Side-chain edits in a nanobody against the antidote protein HigA

The target was a HigA family addiction module antidote protein from Pseudomonadota: MSKSQTTTKGHLTTRTVRRIRPHPGEVLREECLLPLGMSARQLAQILGVPHNRISDLAREKRAMTADTALRLAQHLGTTAQFWLNLQTSHDLSKAEAATDYSRIPRRAA

The starting binder was a 121-residue nanobody: DVQLVESGGGLVQPGGSLRLSCAASGFTFSSYSMGWFRQAPGKEREFIGAISKSGSNTYYEVSEKGRFTISRDNSKNTLYLQMNSLRPEDTAVYYCAAAKRLYRLFKAEYWGQGTLVTVSS

Predicted starting complex, target first:
Amino acid sequence: MSKSQTTTKGHLTTRTVRRIRPHPGEVLREECLLPLGMSARQLAQILGVPHNRISDLAREKRAMTADTALRLAQHLGTTAQFWLNLQTSHDLSKAEAATDYSRIPRRAA
Amino acid sequence: DVQLVESGGGLVQPGGSLRLSCAASGFTFSSYSMGWFRQAPGKEREFIGAISKSGSNTYYEVSEKGRFTISRDNSKNTLYLQMNSLRPEDTAVYYCAAAKRLYRLFKAEYWGQGTLVTVSS
């Protein structure tokens, strides 16, 4: 890792803006519900879960959980890990956009 | 006739970089989500990441920690994987895949033949 990070307060305030990675609900809406012509209610019925679990997920008001990921994986043919990785990538990107974690010192070996 | 042809694999030392390409023909490239997978000997195929039809959204396996970058050029019908800081555990055959929807990449309509990447001193 380069130490050239460094530096410079005024110079580094123009960081390359990274997009917040998509919430799994966006992927669910745009890549599954919309193309299948399926409502969140219909999907919840198929998955055997309360309607608001899927509707809140699709509205990005609820996090992807292991149970929902496993049910989606079974129905859609993905892995459950695909859905959980989307949530993790979203959470990390959102956190990194809000806070500079580089000020935490690295542990010496 | 649909083809996905990977290239750019080879032998590289640890810490090195490679850029893989996936040339597509026989379908409307810009209408497909694209992904990269890899399979090491004796292991299951592993998802690396994917990119939306337009290239505006990318999705990565979390363990990659920013070492890999997926991009596409719809004017050249080509998908790319830039791999940096390569490690021996990155040794695998790398495949590109195409599907109409992102979630379908796990059972993609089209797969390339693979290109071998070997990371060894």

The site on the target comprised helical residues V27, E31, C32, P35, L36, L76, Q81, F82, W83, N85 and L86, plus loop residues G77, T78 and T79. Numbering runs sequentially along each chain, with no antibody scheme. Every structure and change in binding here was computed, not measured.

Each variant was built on, and compared with, the working design, meaning the best one so far. Initially this was the starting nanobody, which could not be placed reliably on the target.

The first edit was Y59->T in CDR2, replacing a tyrosine whose contacts were unknown. According to the model, it likely diminished binding. The variant had no reliable placement either, so no contact explained the loss.

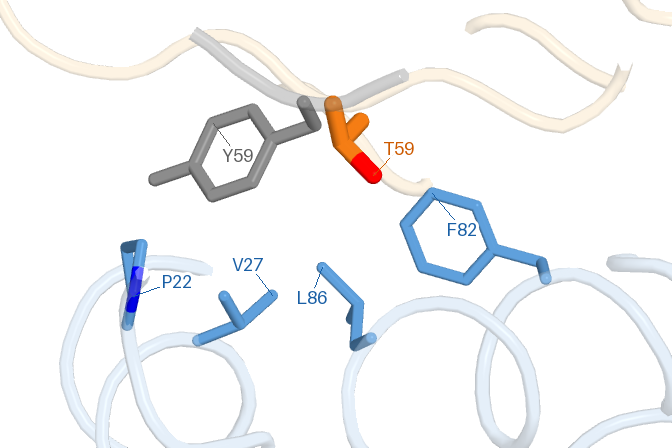
Y59->T near target P22, V27, F82 and L86, with the old side chain gray, the new one orange and target residues blue. The close-ups each come from a single predicted structure, whose polar contacts are dashed; a bond that most other predictions lack is treated as absent in the text.

L102->Y + K107->Y put tyrosines at two CDR3 positions with no known partners. This variant was a weaker predicted binder than the working design. Its position stayed uncertain, and the pair alone could not show which edit was responsible.

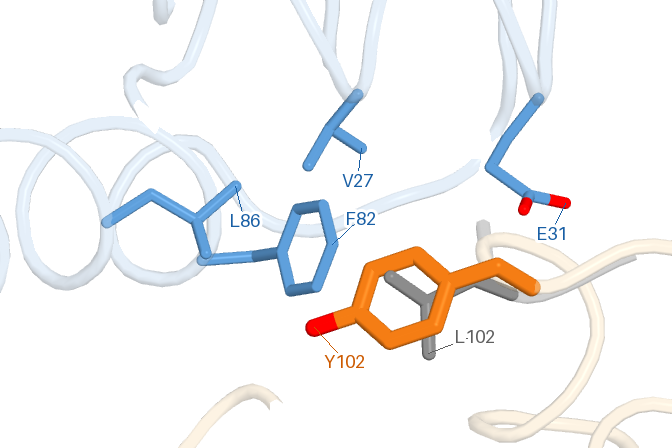
L102->Y, from the double variant, near target V27, E31, F82 and L86.

L102->Y was also tried alone, swapping a branched aliphatic side chain for a ring. The binder bearing it was predicted to engage the target less tightly. That edit thus sufficed for a loss, though the structural cause was unclear.

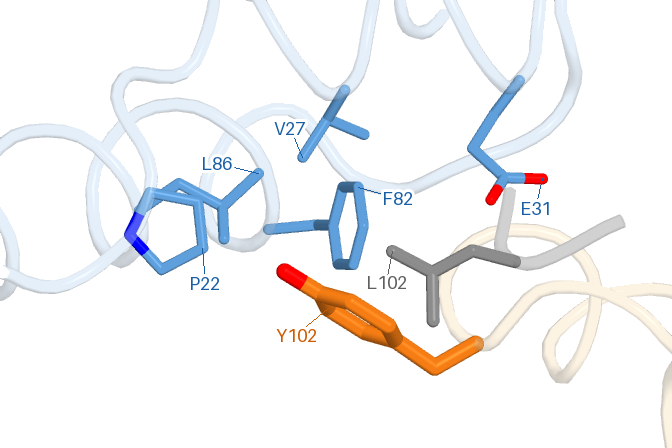
L102->Y near target P22, V27, E31, F82 and L86.

Y103->V shrank the next CDR3 residue, also without assigned contacts. The model said it left binding about unchanged. The ring seemed dispensable, but the edit was not kept.

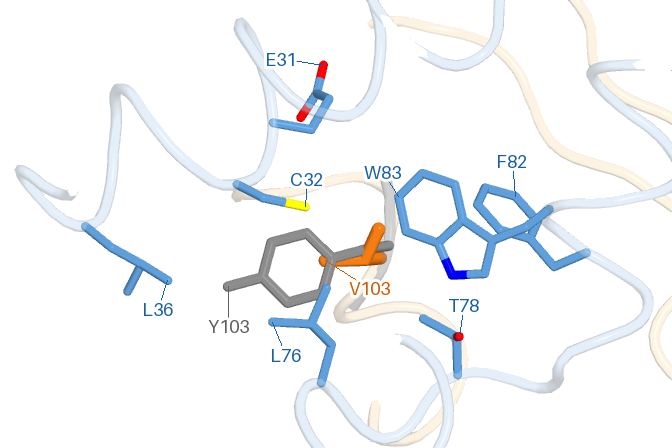
Y103->V among target E31, C32, T78 and W83.

F106->L took the ring off another CDR3 residue of unknown role while keeping it hydrophobic. From what the model said, this likely reduced binding. No dependable structure showed why.

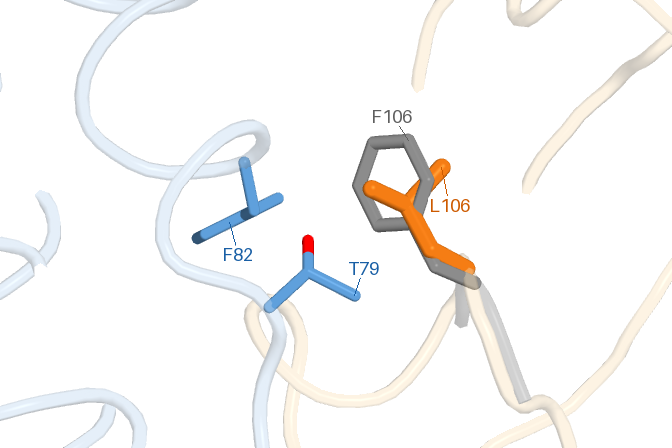
F106->L near target T79 and F82, with the old binder overlaid on the new pose.

Y103->A cut the CDR3 tyrosine back to a methyl group. This variant was computed to be a weaker binder than the working design. Since valine had been tolerated, the position may have needed some minimum of nonpolar bulk, although no contacts could confirm it.

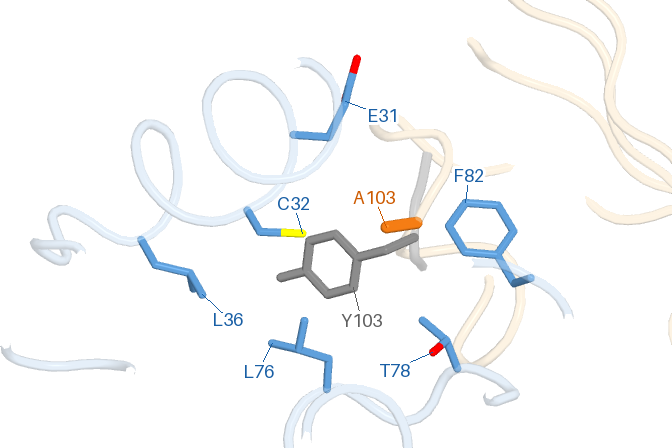
Y103->A among target E31, C32, L76 and T78.

S56->Q lengthened a polar CDR2 residue with no established partner. The resulting binder was expected to engage the target about as tightly as the working design. Its placement remained unresolved, and serine stayed.

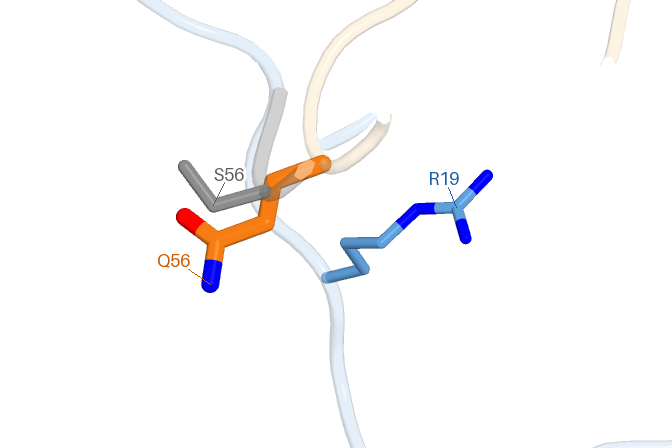
S56->Q near target R19.

N57->F + F106->G added a ring in CDR2 and removed one in CDR3. The model said the pair weakened the interface. Glycine may have cost hydrophobic surface or loosened the loop, but neither edit was isolated and contacts were unknown before and after.

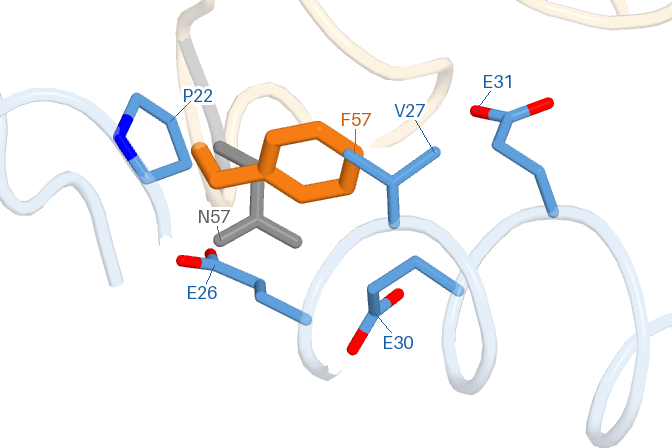
N57->F near target E26, V27, E30 and E31, with the old binder overlaid on the new pose.

S33->K + F106->G combined the same glycine with a positive charge in CDR1. By the model's account, this likely diminished binding. The shared glycine was a reasonable suspect, but there was again no trustworthy structure to check.

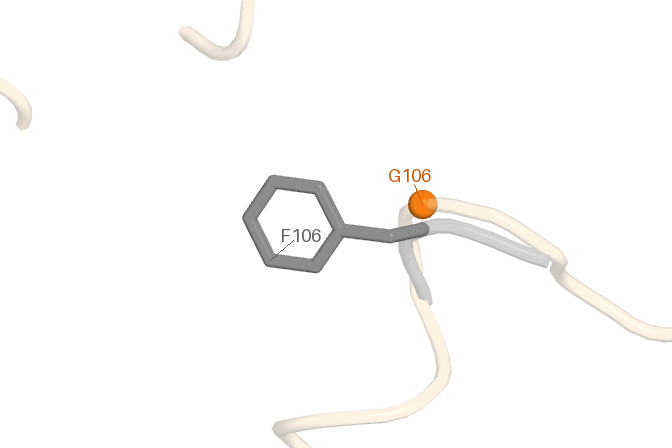
F106->G with the old binder overlaid on the new pose and no target residue near enough to draw.

S56->R gave the CDR2 serine position a long, charged side chain. This variant was much like the working design in predicted binding and was not kept. It too lacked a settled placement, but the glutamine and arginine results together suggested a tolerant position.

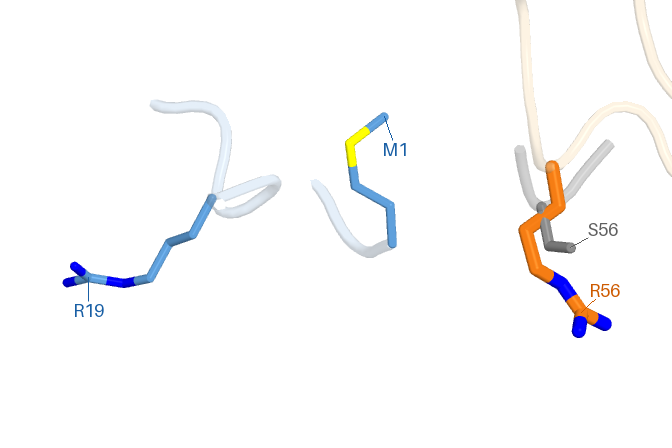
S56->R near target M1 and R19.

Y103->V + F106->W made one CDR3 side chain smaller and another larger, neither having known contacts. The binder bearing both was predicted to engage the target more tightly, and it became the working design. It also took up a definite position: binder V103 sat against target E31, C32, T78 and W83, and binder W106 lay on target G77, T78 and F82.

Because Y103->V alone had changed little, tryptophan made the difference in this background. Its broad indole plausibly spanned the target's loop and the nearby phenylalanine, helped by glycine leaving the backbone accessible. Whether it needed the valine was not tested.

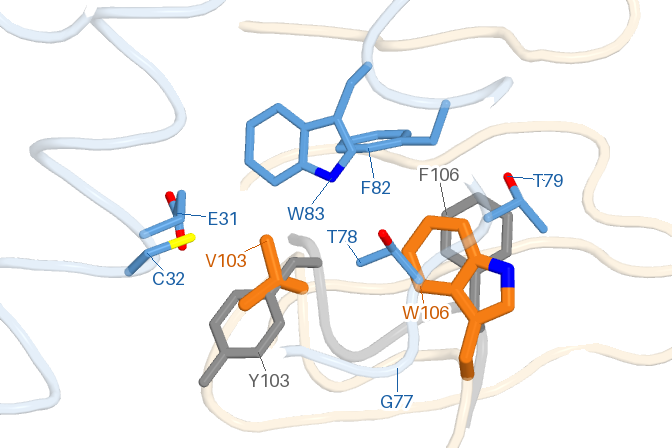
Y103->V + F106->W against target E31, C32, G77, T78, F82 and W83.

W106->Y replaced the indole on target G77, T78 and F82 with a phenol. The model said this weakened the interface, and the binder could no longer be placed with confidence. A smaller ring with a polar hydroxyl probably covered that patch less well.

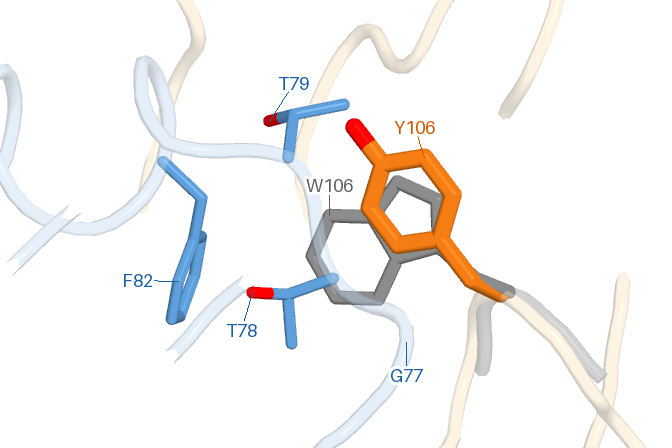
W106->Y near target G77, T78, T79 and F82, with the variant overlaid on the earlier pose.

V103->I added a carbon to the residue touching target E31, C32, T78 and W83. From what the model said, it likely enhanced binding, and it was carried forward. Isoleucine kept those neighbors and also reached target L76. It probably filled spare hydrophobic space while preserving valine's branching next to the backbone.

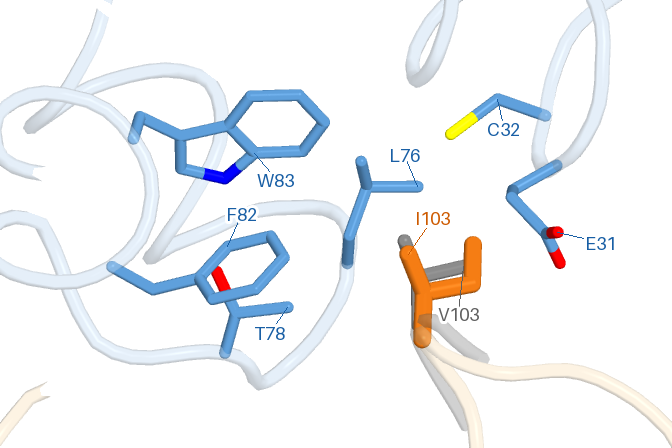
V103->I among target E31, C32, L76, T78 and W83.

K107->R changed a CDR3 lysine that made no consistent contact with the target. This variant was about level with the working design in modelled binding, so lysine stayed. Arginine only grazed target L76, a nonpolar residue that presumably offered its charge little.

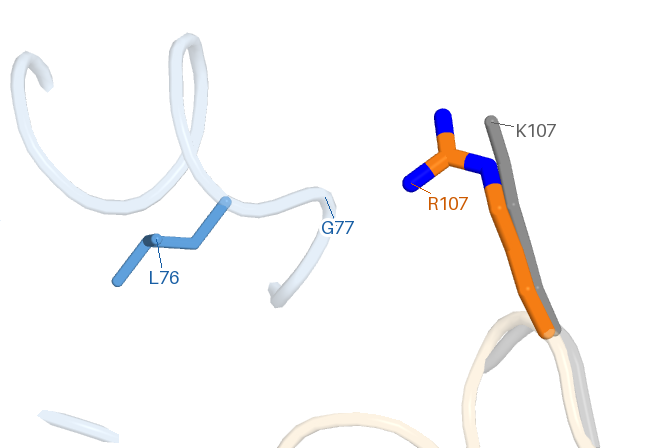
K107->R near target L76 and G77.

I103->L moved the branch in the side chain resting on target E31, C32, L76, T78 and W83. This binder was predicted to hold the target about as tightly as the working design, and isoleucine stayed. Leucine traded target L76 for F82. Elsewhere, binder Y59 gained target V27, while backbone hydrogen bonds from binder Y60 to target N85 and binder L102 to target E31 disappeared. The gains and losses may have roughly cancelled.

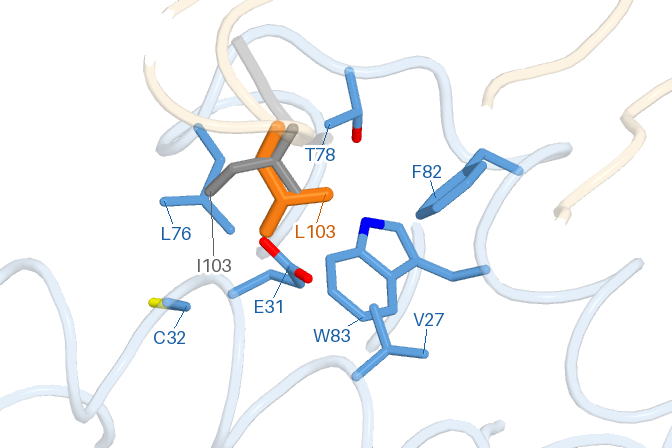
I103->L among target E31, C32, L76, T78, F82 and W83.

Y59->N put a small amide in place of the CDR2 ring that now lay against target F82 and L86. The model said it greatly weakened the interface. Asparagine still touched target F82 and made hydrogen bonds to its backbone and to target N85, but lost L86. Binder R101 also gained target E31, and binder I103 gained target F82.

The added contacts evidently did not make up for the ring. Polar groups must give up water to bond across an interface, so their net benefit can be small compared with burying a hydrophobic patch.

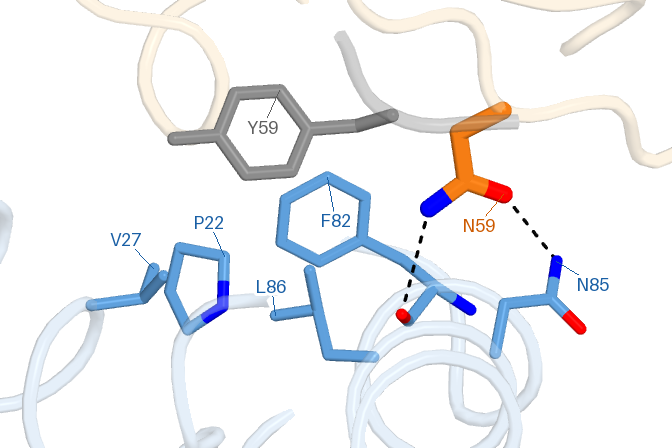
Y59->N near target V27, F82, N85 and L86.

W106->F restored the original residue where tryptophan covered target G77, T78 and F82. According to the model, this likely diminished binding. Phenylalanine kept target T78 and F82 but lost G77. With tyrosine also falling short, the indole's reach seemed a better explanation than the hydroxyl alone.

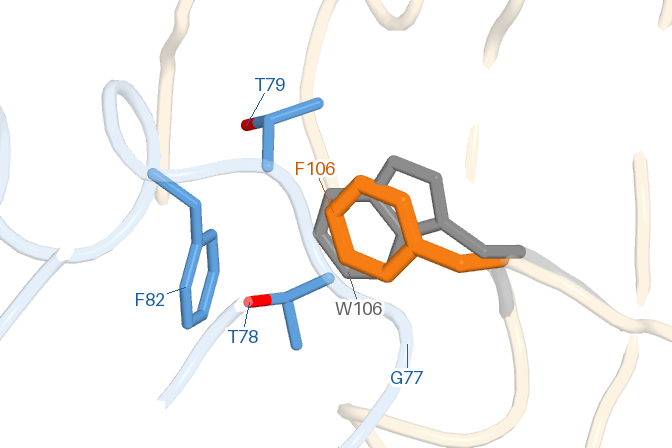
W106->F near target G77, T78, T79 and F82.

R101->I replaced a CDR3 arginine that leaned on target P35. This variant was a stronger predicted binder and became the working design. Isoleucine kept the proline contact, binder Y59 gained target V27, and binder L102 lost its backbone hydrogen bond to target E31. A compact nonpolar side chain probably suited the proline ring better than a flexible charged one, though the shifts elsewhere may have contributed.

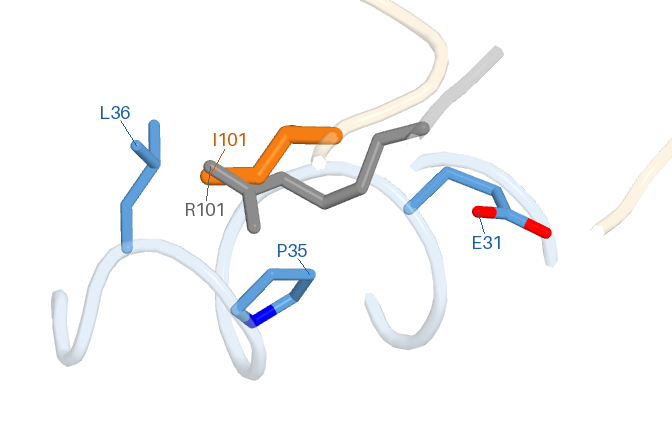
R101->I near target E31, P35 and L36.

Y59->W + I101->V enlarged the ring on target V27, F82 and L86 and shortened the residue on target P35. The binder bearing both was predicted to engage the target less tightly. Binder W59 kept the tyrosine's partners and added target E31, binder V101 still met target P35, and binder I103 lost target E31. The indole may have disturbed nearby packing, or valine may have covered the proline less fully, but the edits were not separated.

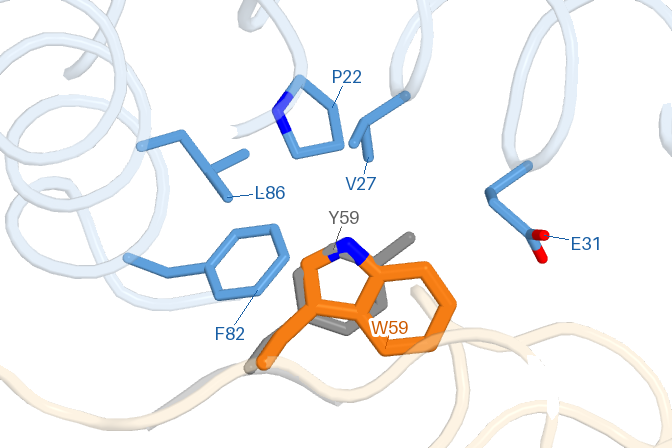
Y59->W near target V27, E31, F82 and L86.

The best design overall carried R101->I + Y103->I + F106->W: DVQLVESGGGLVQPGGSLRLSCAASGFTFSSYSMGWFRQAPGKEREFIGAISKSGSNTYYEVSEKGRFTISRDNSKNTLYLQMNSLRPEDTAVYYCAAAKILIRLWKAEYWGQGTLVTVSS

Its predicted binding was far better than that of the start, with moderate confidence in the modelled interface.

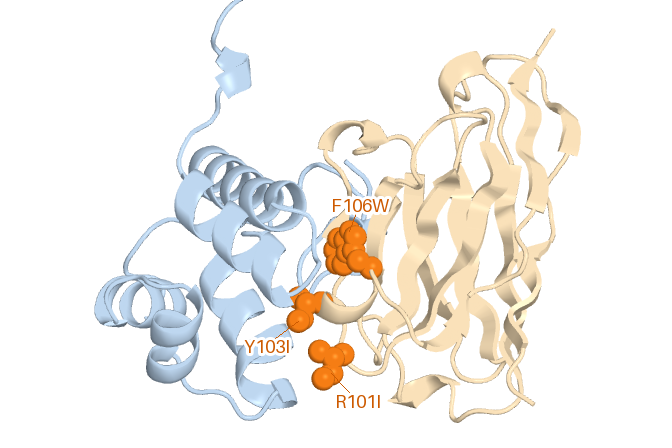
The whole final complex, with the target pale blue, the binder pale orange and side chains that differ from the start as orange spheres.

For this target, the predictions favored well-fitted hydrophobic packing, led by CDR3. Binder position 106 did best with tryptophan, which finally covered target G77, T78, T79 and F82. Position 103 suited isoleucine, or about equally leucine, against target E31, C32, T78 and W83. Position 101 favored isoleucine over arginine on target P35, and CDR2 position 59 favored its original tyrosine on target V27, F82 and L86. Binder L102 on target E31 completed the interface, along with the unedited framework residues F47 and E61 on target F82 and Q81, respectively.

The predictions argued against small polar residues at binder position 59, even with new hydrogen bonds, and against smaller rings at 106. In the starting background they also disfavored leucine at 106, alanine at 103 and tyrosine at 102. The edits at 56 and arginine at 107 offered no clear predicted gain.